Scientist: The target is UPF0342 protein BT9727_0768 from Bacillus thuringiensis subsp. konkukian: MTKNIHDVAYELQKAIAENDDFKTLKESYAAVQADAASKNLFDEFRTMQLSLQQKMMQGQEITEEDNQQAQEVVVRIQQDAKITKLMETEQRLNVVIGDVNKIIMKPLEELYSAQQQA

The starting nanobody, numbered sequentially, is: QLQLQESGPGLVKPSETLSLTCTVSGGSITSGNYGWGWIRQPPGKGLEWIGHIDSSGKTEYNPSLENRVTISVDTSKNQFSLKLSSVTAADTAVYYCARALMYSGIPVFVDVRGQGTLVTVSS

Predicted structure:
Amino acid sequence: MTKNIHDVAYELQKAIAENDDFKTLKESYAAVQADAASKNLFDEFRTMQLSLQQKMMQGQEITEEDNQQAQEVVVRIQQDAKITKLMETEQRLNVVIGDVNKIIMKPLEELYSAQQQA
Amino acid sequence: QLQLQESGPGLVKPSETLSLTCTVSGGSITSGNYGWGWIRQPPGKGLEWIGHIDSSGKTEYNPSLENRVTISVDTSKNQFSLKLSSVTAADTAVYYCARALMYSGIPVFVDVRGQGTLVTVSS
């Protein structure tokens, strides 16, 4: 009874799609998009975050003004219940995905560890 | 209150490895939602991000430095470290360790920074 690795990967994909946190993520994302104030604030947060990441990856200066602006946006984010639910749900799902990745990589990690001990 | 303190040699010879340690006090390095990283400021220039490590051990490095950088954590000592290999005079800078709030694996802002330590690369 030999399992095809790709068939198992598609079963995993289905399990992720049926995961309660994934369903909640879709619902919370839709709730944010449906409320203009929440949508605009979340878009501002994501744009700011991606701009900072771009500066970091290009070696550009990160100013105290950049940091203070980001902190001010986060304060407003924390006061928005729709966005905080979205962000908390995404963090929970990211943990699940991270755990799955660790499980998948385990055989290679063990092989490489055995080579290092030799 | 969480505090960060850099330690390590202030003088490093060209081609050698720059090694710094950041000691975290007043909080745990294993706290979620944070990245632990290093930034530097060469003389007369702005701050440059070097890299960071998150609570899961995942690292991300400045692409211009990634061949030479290792960031690691020692949870038993509540410390994280920077190793920068094959240094030249261009690596002379004030080095800061920092904690950043993270979302989706990407930094949002630095909320705690050390005082900085000058590292000079010179013969």

Colleague: All structures and binding outcomes here are computational predictions, and none has been measured.

Scientist: What happens with isoleucine in place of the binder's Ser56 and phenylalanine in place of Tyr103?

Colleague: Ser56 has no steady contact; Tyr103 nestles among target Phe45, Arg46, Gln49 and Met87 and hydrogen-bonds to Glu90. Predicted binding is about unchanged, so the start remains the running best. Ile56 reaches target Val95 and Phe103 adds Phe42, perhaps offsetting lost hydrogen bonds to Glu90 and Gln91.

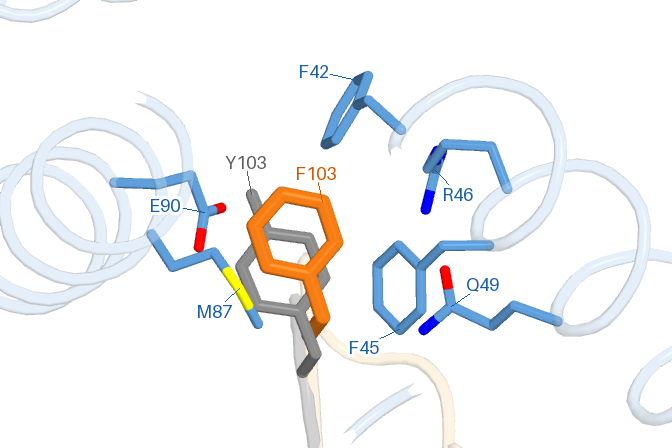
Phenylalanine (orange) in place of Tyr103 (gray), with target Phe42, Phe45 and Glu90 (blue). Dashes in these pictures mark polar contacts in a single prediction; only those that persist from model to model count as bonds in the text.

Scientist: And phenylalanine in place of Tyr61, tryptophan in place of Tyr103 and glutamine in place of Phe109?

Colleague: Tyr61 grazes target Met57, Tyr103 bonds to Glu90, and Phe109 covers Ala70, Gln71 and Val74. This variant is predicted to bind worse. Tryptophan keeps the bond, but glutamine loses Val74, suggesting that patch prefers a nonpolar partner.

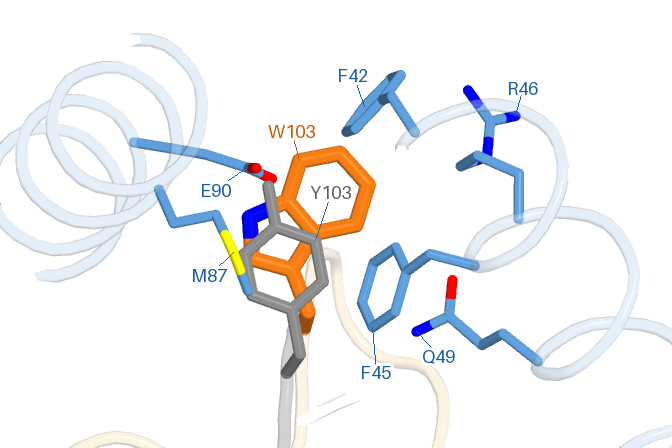
Tryptophan in place of Tyr103, near target Phe42, Phe45 and Glu90.

Scientist: What about asparagine, glutamine, tyrosine and proline in place of Ser104, Ile106, Pro107 and Val110, respectively?

Colleague: The originals contact target Glu90, Gln49, Gln53, Met56 and Asn67. Predicted binding is far weaker, and no reliable complex emerges. Proline lacks a backbone NH and might disrupt the bond to Asn67, but any of these substitutions could be responsible.

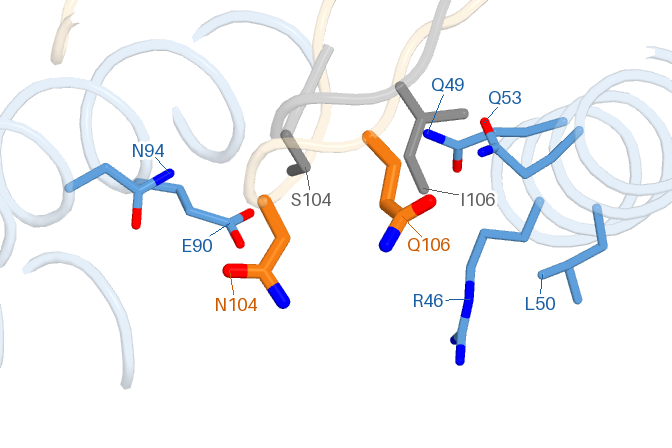
Asparagine and glutamine in place of Ser104 and Ile106, near target Gln49, Gln53 and Glu90.

Scientist: Isoleucine in place of Pro107, with methionine in place of Val108?

Colleague: Pro107 rests on target Met56, and Val108 on Phe45. The pair is expected to hurt greatly. The binder cannot be placed confidently; possibly methionine is too long for valine's space.

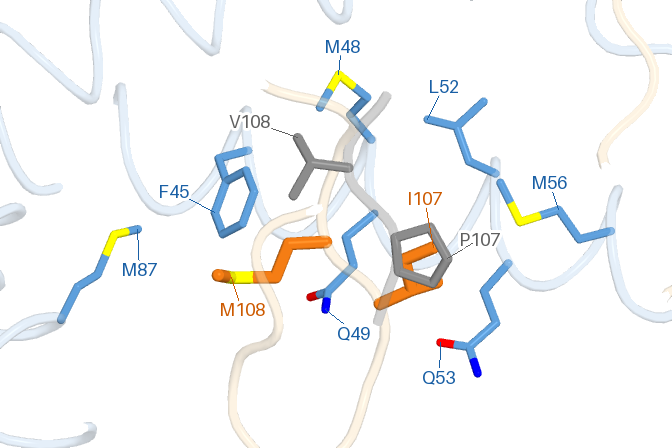
Isoleucine and methionine in place of Pro107 and Val108, near target Phe45 and Met56.

Scientist: How about isoleucine, leucine and tyrosine in place of Ser56, Ile106 and Phe109?

Colleague: Ser56 lacks a steady partner, Ile106 meets target Gln49 and Gln53, and Phe109 covers the Val74 patch. Predicted binding is slightly stronger, making this the running best. Ile56 brushes target Asn94 and Gly98, Leu106 preserves the old contacts, and Tyr109 adds Asn67. The broader coverage may explain it.

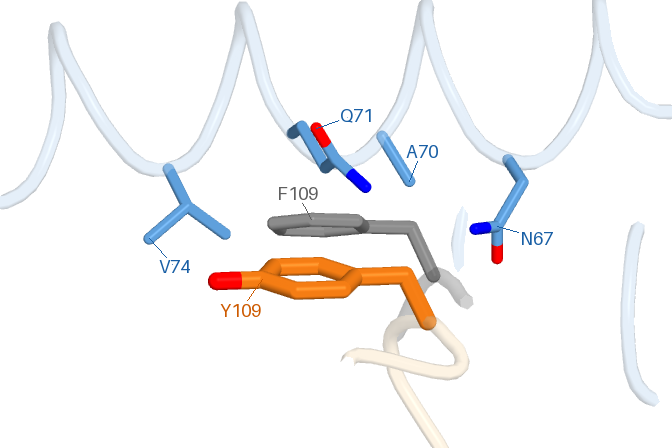
Tyrosine in place of Phe109, with target Asn67, Ala70, Gln71 and Val74.

Scientist: From there, tyrosine in place of Ile56 and phenylalanine in place of Tyr103?

Colleague: Ile56 only skims the target, while Tyr103 bonds to its Glu90. The computed result is about level, so neither is kept. Tyr56 hydrogen-bonds to the target backbone at Asn94 and Val95, perhaps balancing the bond Phe103 cannot make.

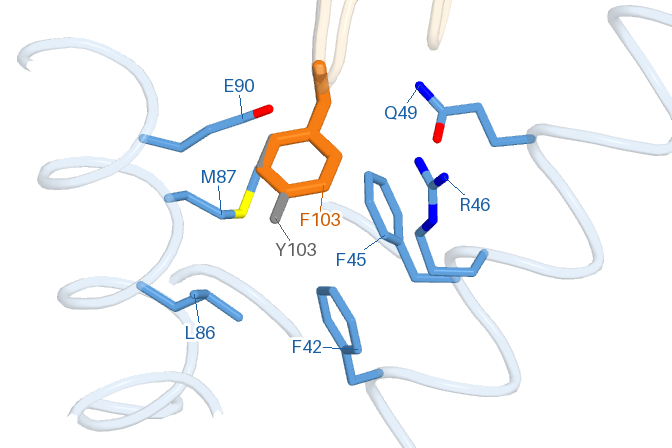
Phenylalanine in place of Tyr103, near target Phe42, Met87 and Glu90.

Scientist: And tyrosine in place of Asn33, with lysine in place of Ser104?

Colleague: These hydrogen-bond to target Gln91 and Glu90, respectively. The pair is computed to be slightly favorable and carries forward. Tyr33 lies against Gln91, while Lys104 bonds to target Tyr29 and forms a salt bridge with Glu90, so charge pairing may contribute.

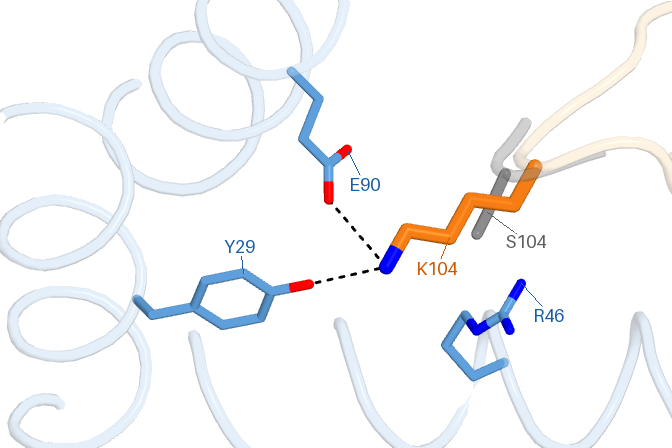
Lysine in place of Ser104, with target Tyr29, Arg46 and Glu90.

Scientist: What of asparagine, phenylalanine, serine and leucine in place of Tyr33, Tyr103, Lys104 and Pro107?

Colleague: Their target partners include Gln91, Glu90 and Met56. Predicted binding hardly moves, and the running best stands. The salt bridge goes, but Ser104 hydrogen-bonds to target Glu90 and Phe103 adds Leu86, which may compensate. Leu107 retains Met56.

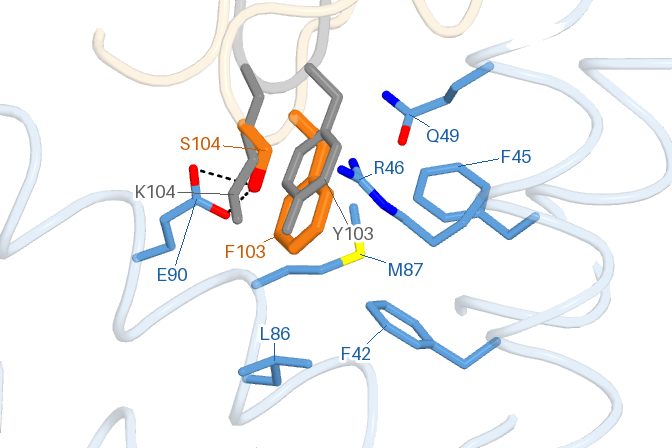
Phenylalanine and serine in place of Tyr103 and Lys104, near target Leu86 and Glu90.

Scientist: Asparagine, phenylalanine, methionine and proline in place of Tyr33, Tyr103, Leu106 and Tyr109?

Colleague: In order, those touch target Gln91, the Phe45 pocket, Gln53 and the Val74 patch. The combination is expected to hurt. The binder shifts, losing Lys104's salt bridge and Pro107's contact with target Met56. Proline at 109 may reshape the CDR3 loop.

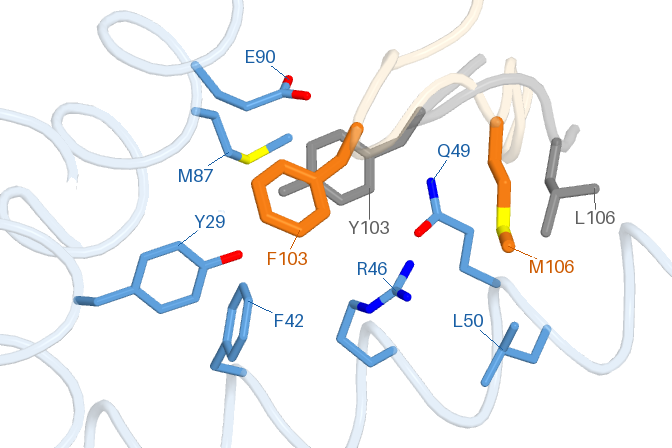
Phenylalanine and methionine in place of Tyr103 and Leu106, near target Phe42, Gln49 and Leu50.

Scientist: What about histidine in place of Tyr33 and glutamine in place of Pro107?

Colleague: Tyr33 leans on target Gln91, and Pro107 on Met56. This variant is predicted to bind better and becomes the running best. His33 adds a hydrogen bond to Gln91, and the longer Gln107 spans target Leu52 and Met56. Either could account for the gain.

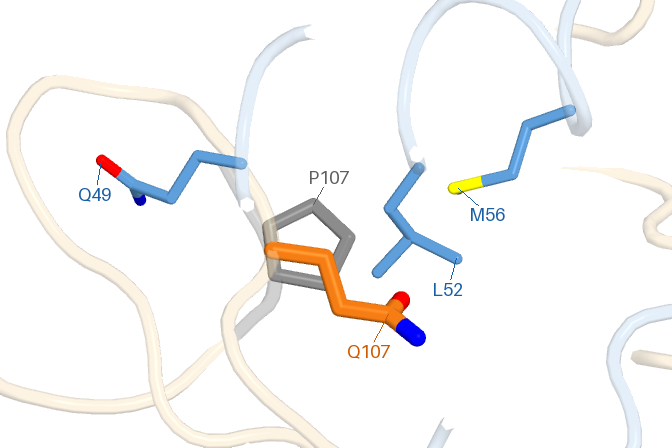
Glutamine in place of Pro107, with target Gln49, Leu52 and Met56.

Scientist: Leucine in place of Lys104, and alanine in place of Leu106?

Colleague: Lys104 contacts target Arg46 and Glu90; Leu106 meets Gln49 and Gln53. Predicted binding is weaker. Leucine cannot form the salt bridge and alanine falls short of Gln53, losses that apparently outweigh new backbone bonds.

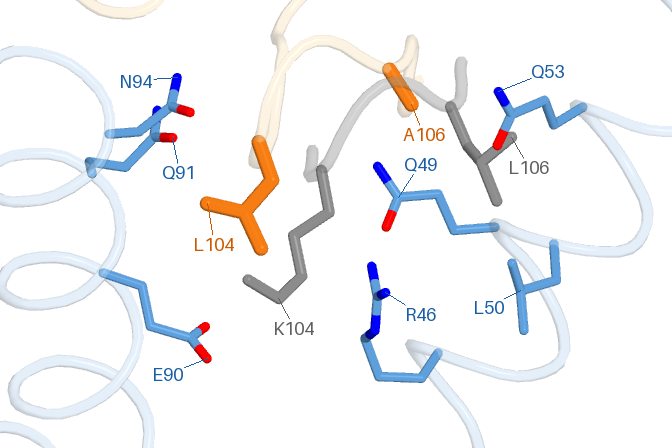
Leucine and alanine in place of Lys104 and Leu106, near target Gln49, Gln53 and Glu90.

Scientist: And phenylalanine in place of Glu60, with alanine in place of Tyr103?

Colleague: Glu60 bonds to target Gln53 and touches Met57; Tyr103 fills the Phe45 pocket. This is computed to be highly unfavorable, with no trustworthy binding arrangement. Emptying the pocket is a plausible cause, though losing Glu60 may also matter.

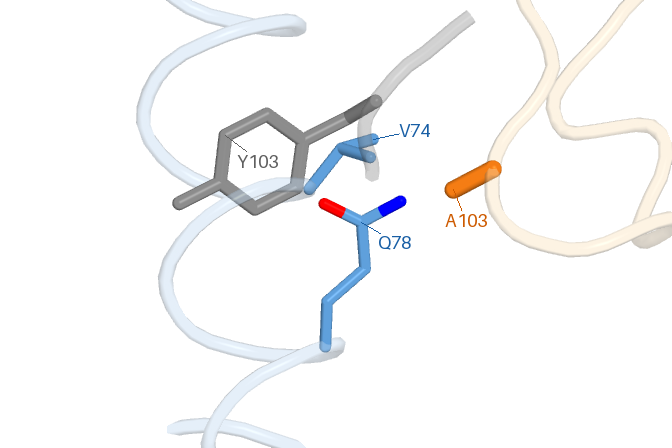
Alanine in place of Tyr103, with the old binder overlaid on the new pose, near target Val74 and Gln78.

Scientist: How about asparagine, phenylalanine, alanine and leucine in place of His33, Tyr103, Lys104 and Gln107?

Colleague: His33 bonds to target Gln91, Tyr103 and Lys104 to Glu90, and Gln107 touches Leu52 and Met56. The set is expected to help slightly and is kept. Phe103 gains target Leu86, Ala104's backbone bonds to Glu90, and binder Gly32 and Ile56 engage target Asn94. Only alanine at 104 separates this from the earlier variant with Ser104 and Leu107, suggesting it suits this setting better than serine.

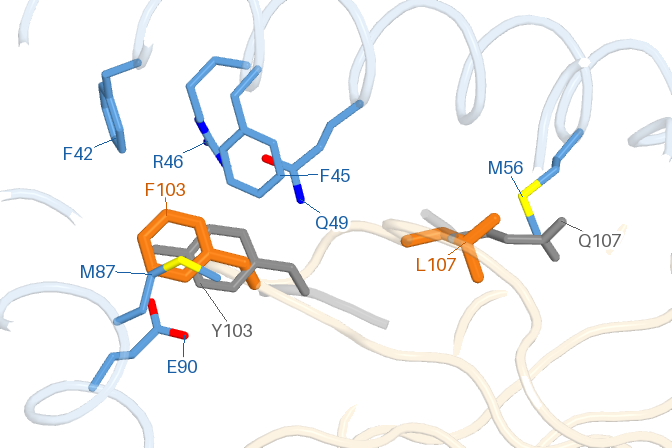
Phenylalanine and leucine in place of Tyr103 and Gln107, near target Phe45, Met56 and Glu90.

Scientist: Leucine, histidine and aspartate in place of Ile56, Phe103 and Leu107?

Colleague: Ile56 contacts target Asn94, Ile97 and Asn101, Phe103 occupies the pocket, and Leu107 meets Met56. Predicted binding is much weaker, and the binder's placement is uncertain. Putting polar or charged groups against these largely nonpolar surfaces is probably costly.

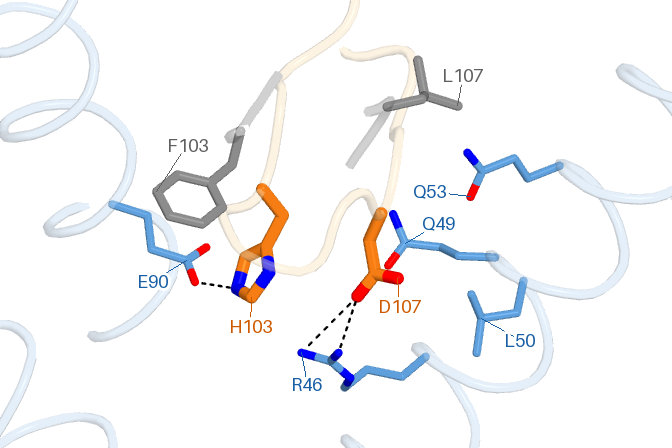
Histidine and aspartate in place of Phe103 and Leu107, with the old binder overlaid on the new pose, near target Arg46, Gln49 and Gln53.

Scientist: What of methionine, leucine and isoleucine in place of Leu106, Tyr109 and Val110?

Colleague: Leu106 lies along target Gln49, Leu50 and Gln53, Tyr109 stretches from Asn67 to Val74, and Val110's backbone bonds to Asn67. This variant is predicted to bind worse. Met106 and Ile110 preserve those contacts, but Leu109 misses Asn67, so losing the ring may matter.

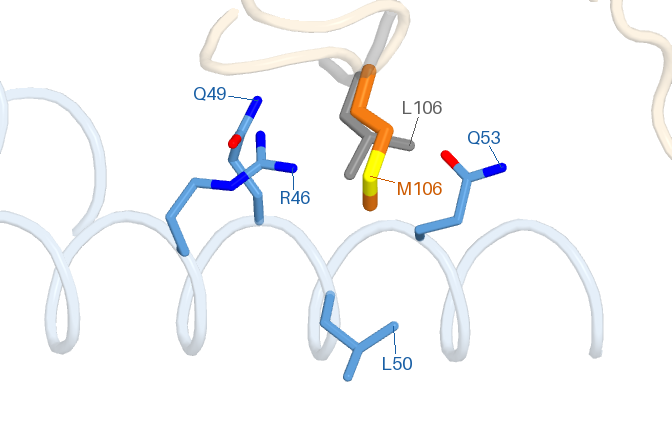
Methionine in place of Leu106, near target Gln49, Leu50 and Gln53.

Scientist: And tyrosine in place of Gly32, with valine in place of Phe103?

Colleague: Gly32's backbone bonds to target Asn94, and Phe103 sits in the pocket. These substitutions are expected to hurt badly, leaving no dependable structure. Valine may underfill the pocket, or tyrosine may crowd glycine's site.

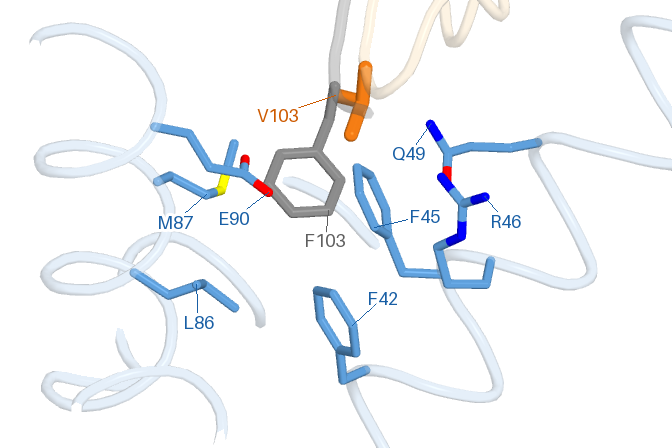
Valine in place of Phe103, near target Phe42, Phe45 and Leu86.

Scientist: Which design comes out best overall?

Colleague: The one with Ile56, Phe103, Ala104, Leu106, Leu107 and Tyr109. It is predicted to bind far better than the start, with moderate confidence in its interface: QLQLQESGPGLVKPSETLSLTCTVSGGSITSGNYGWGWIRQPPGKGLEWIGHIDSIGKTEYNPSLENRVTISVDTSKNQFSLKLSSVTAADTAVYYCARALMFAGLLVYVDVRGQGTLVTVSS

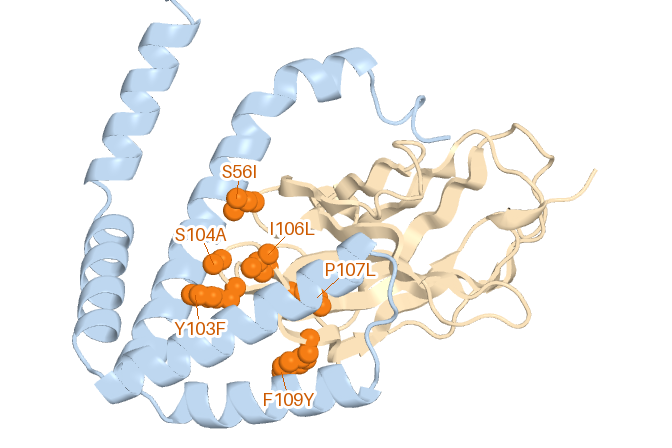
The final complex, with the target pale blue, the binder pale orange and substituted side chains as orange spheres.

Scientist: So what does this target want from a binder?

Colleague: The predictions favor an interface carried by CDR3. Position 103 suits phenylalanine or tyrosine, among target Phe42, Phe45 and Met87. Leucine at 106 covers target Gln49 to Gln53, and tyrosine at 109 spans Asn67 to Val74. Position 107 accepts leucine, glutamine or proline against target Met56, while 104 can engage Glu90 through lysine's charge or alanine's backbone. The favored designs also carry Ile56 and retain Gly32, Glu60, Val108 and backbone bonds to target Gln49 and Asn67.

The predictions disfavor variants with small residues or histidine at 103, alanine at 106, aspartate at 107 or no aromatic ring at 109. Those substitutions all came with others, so individual blame remains an inference.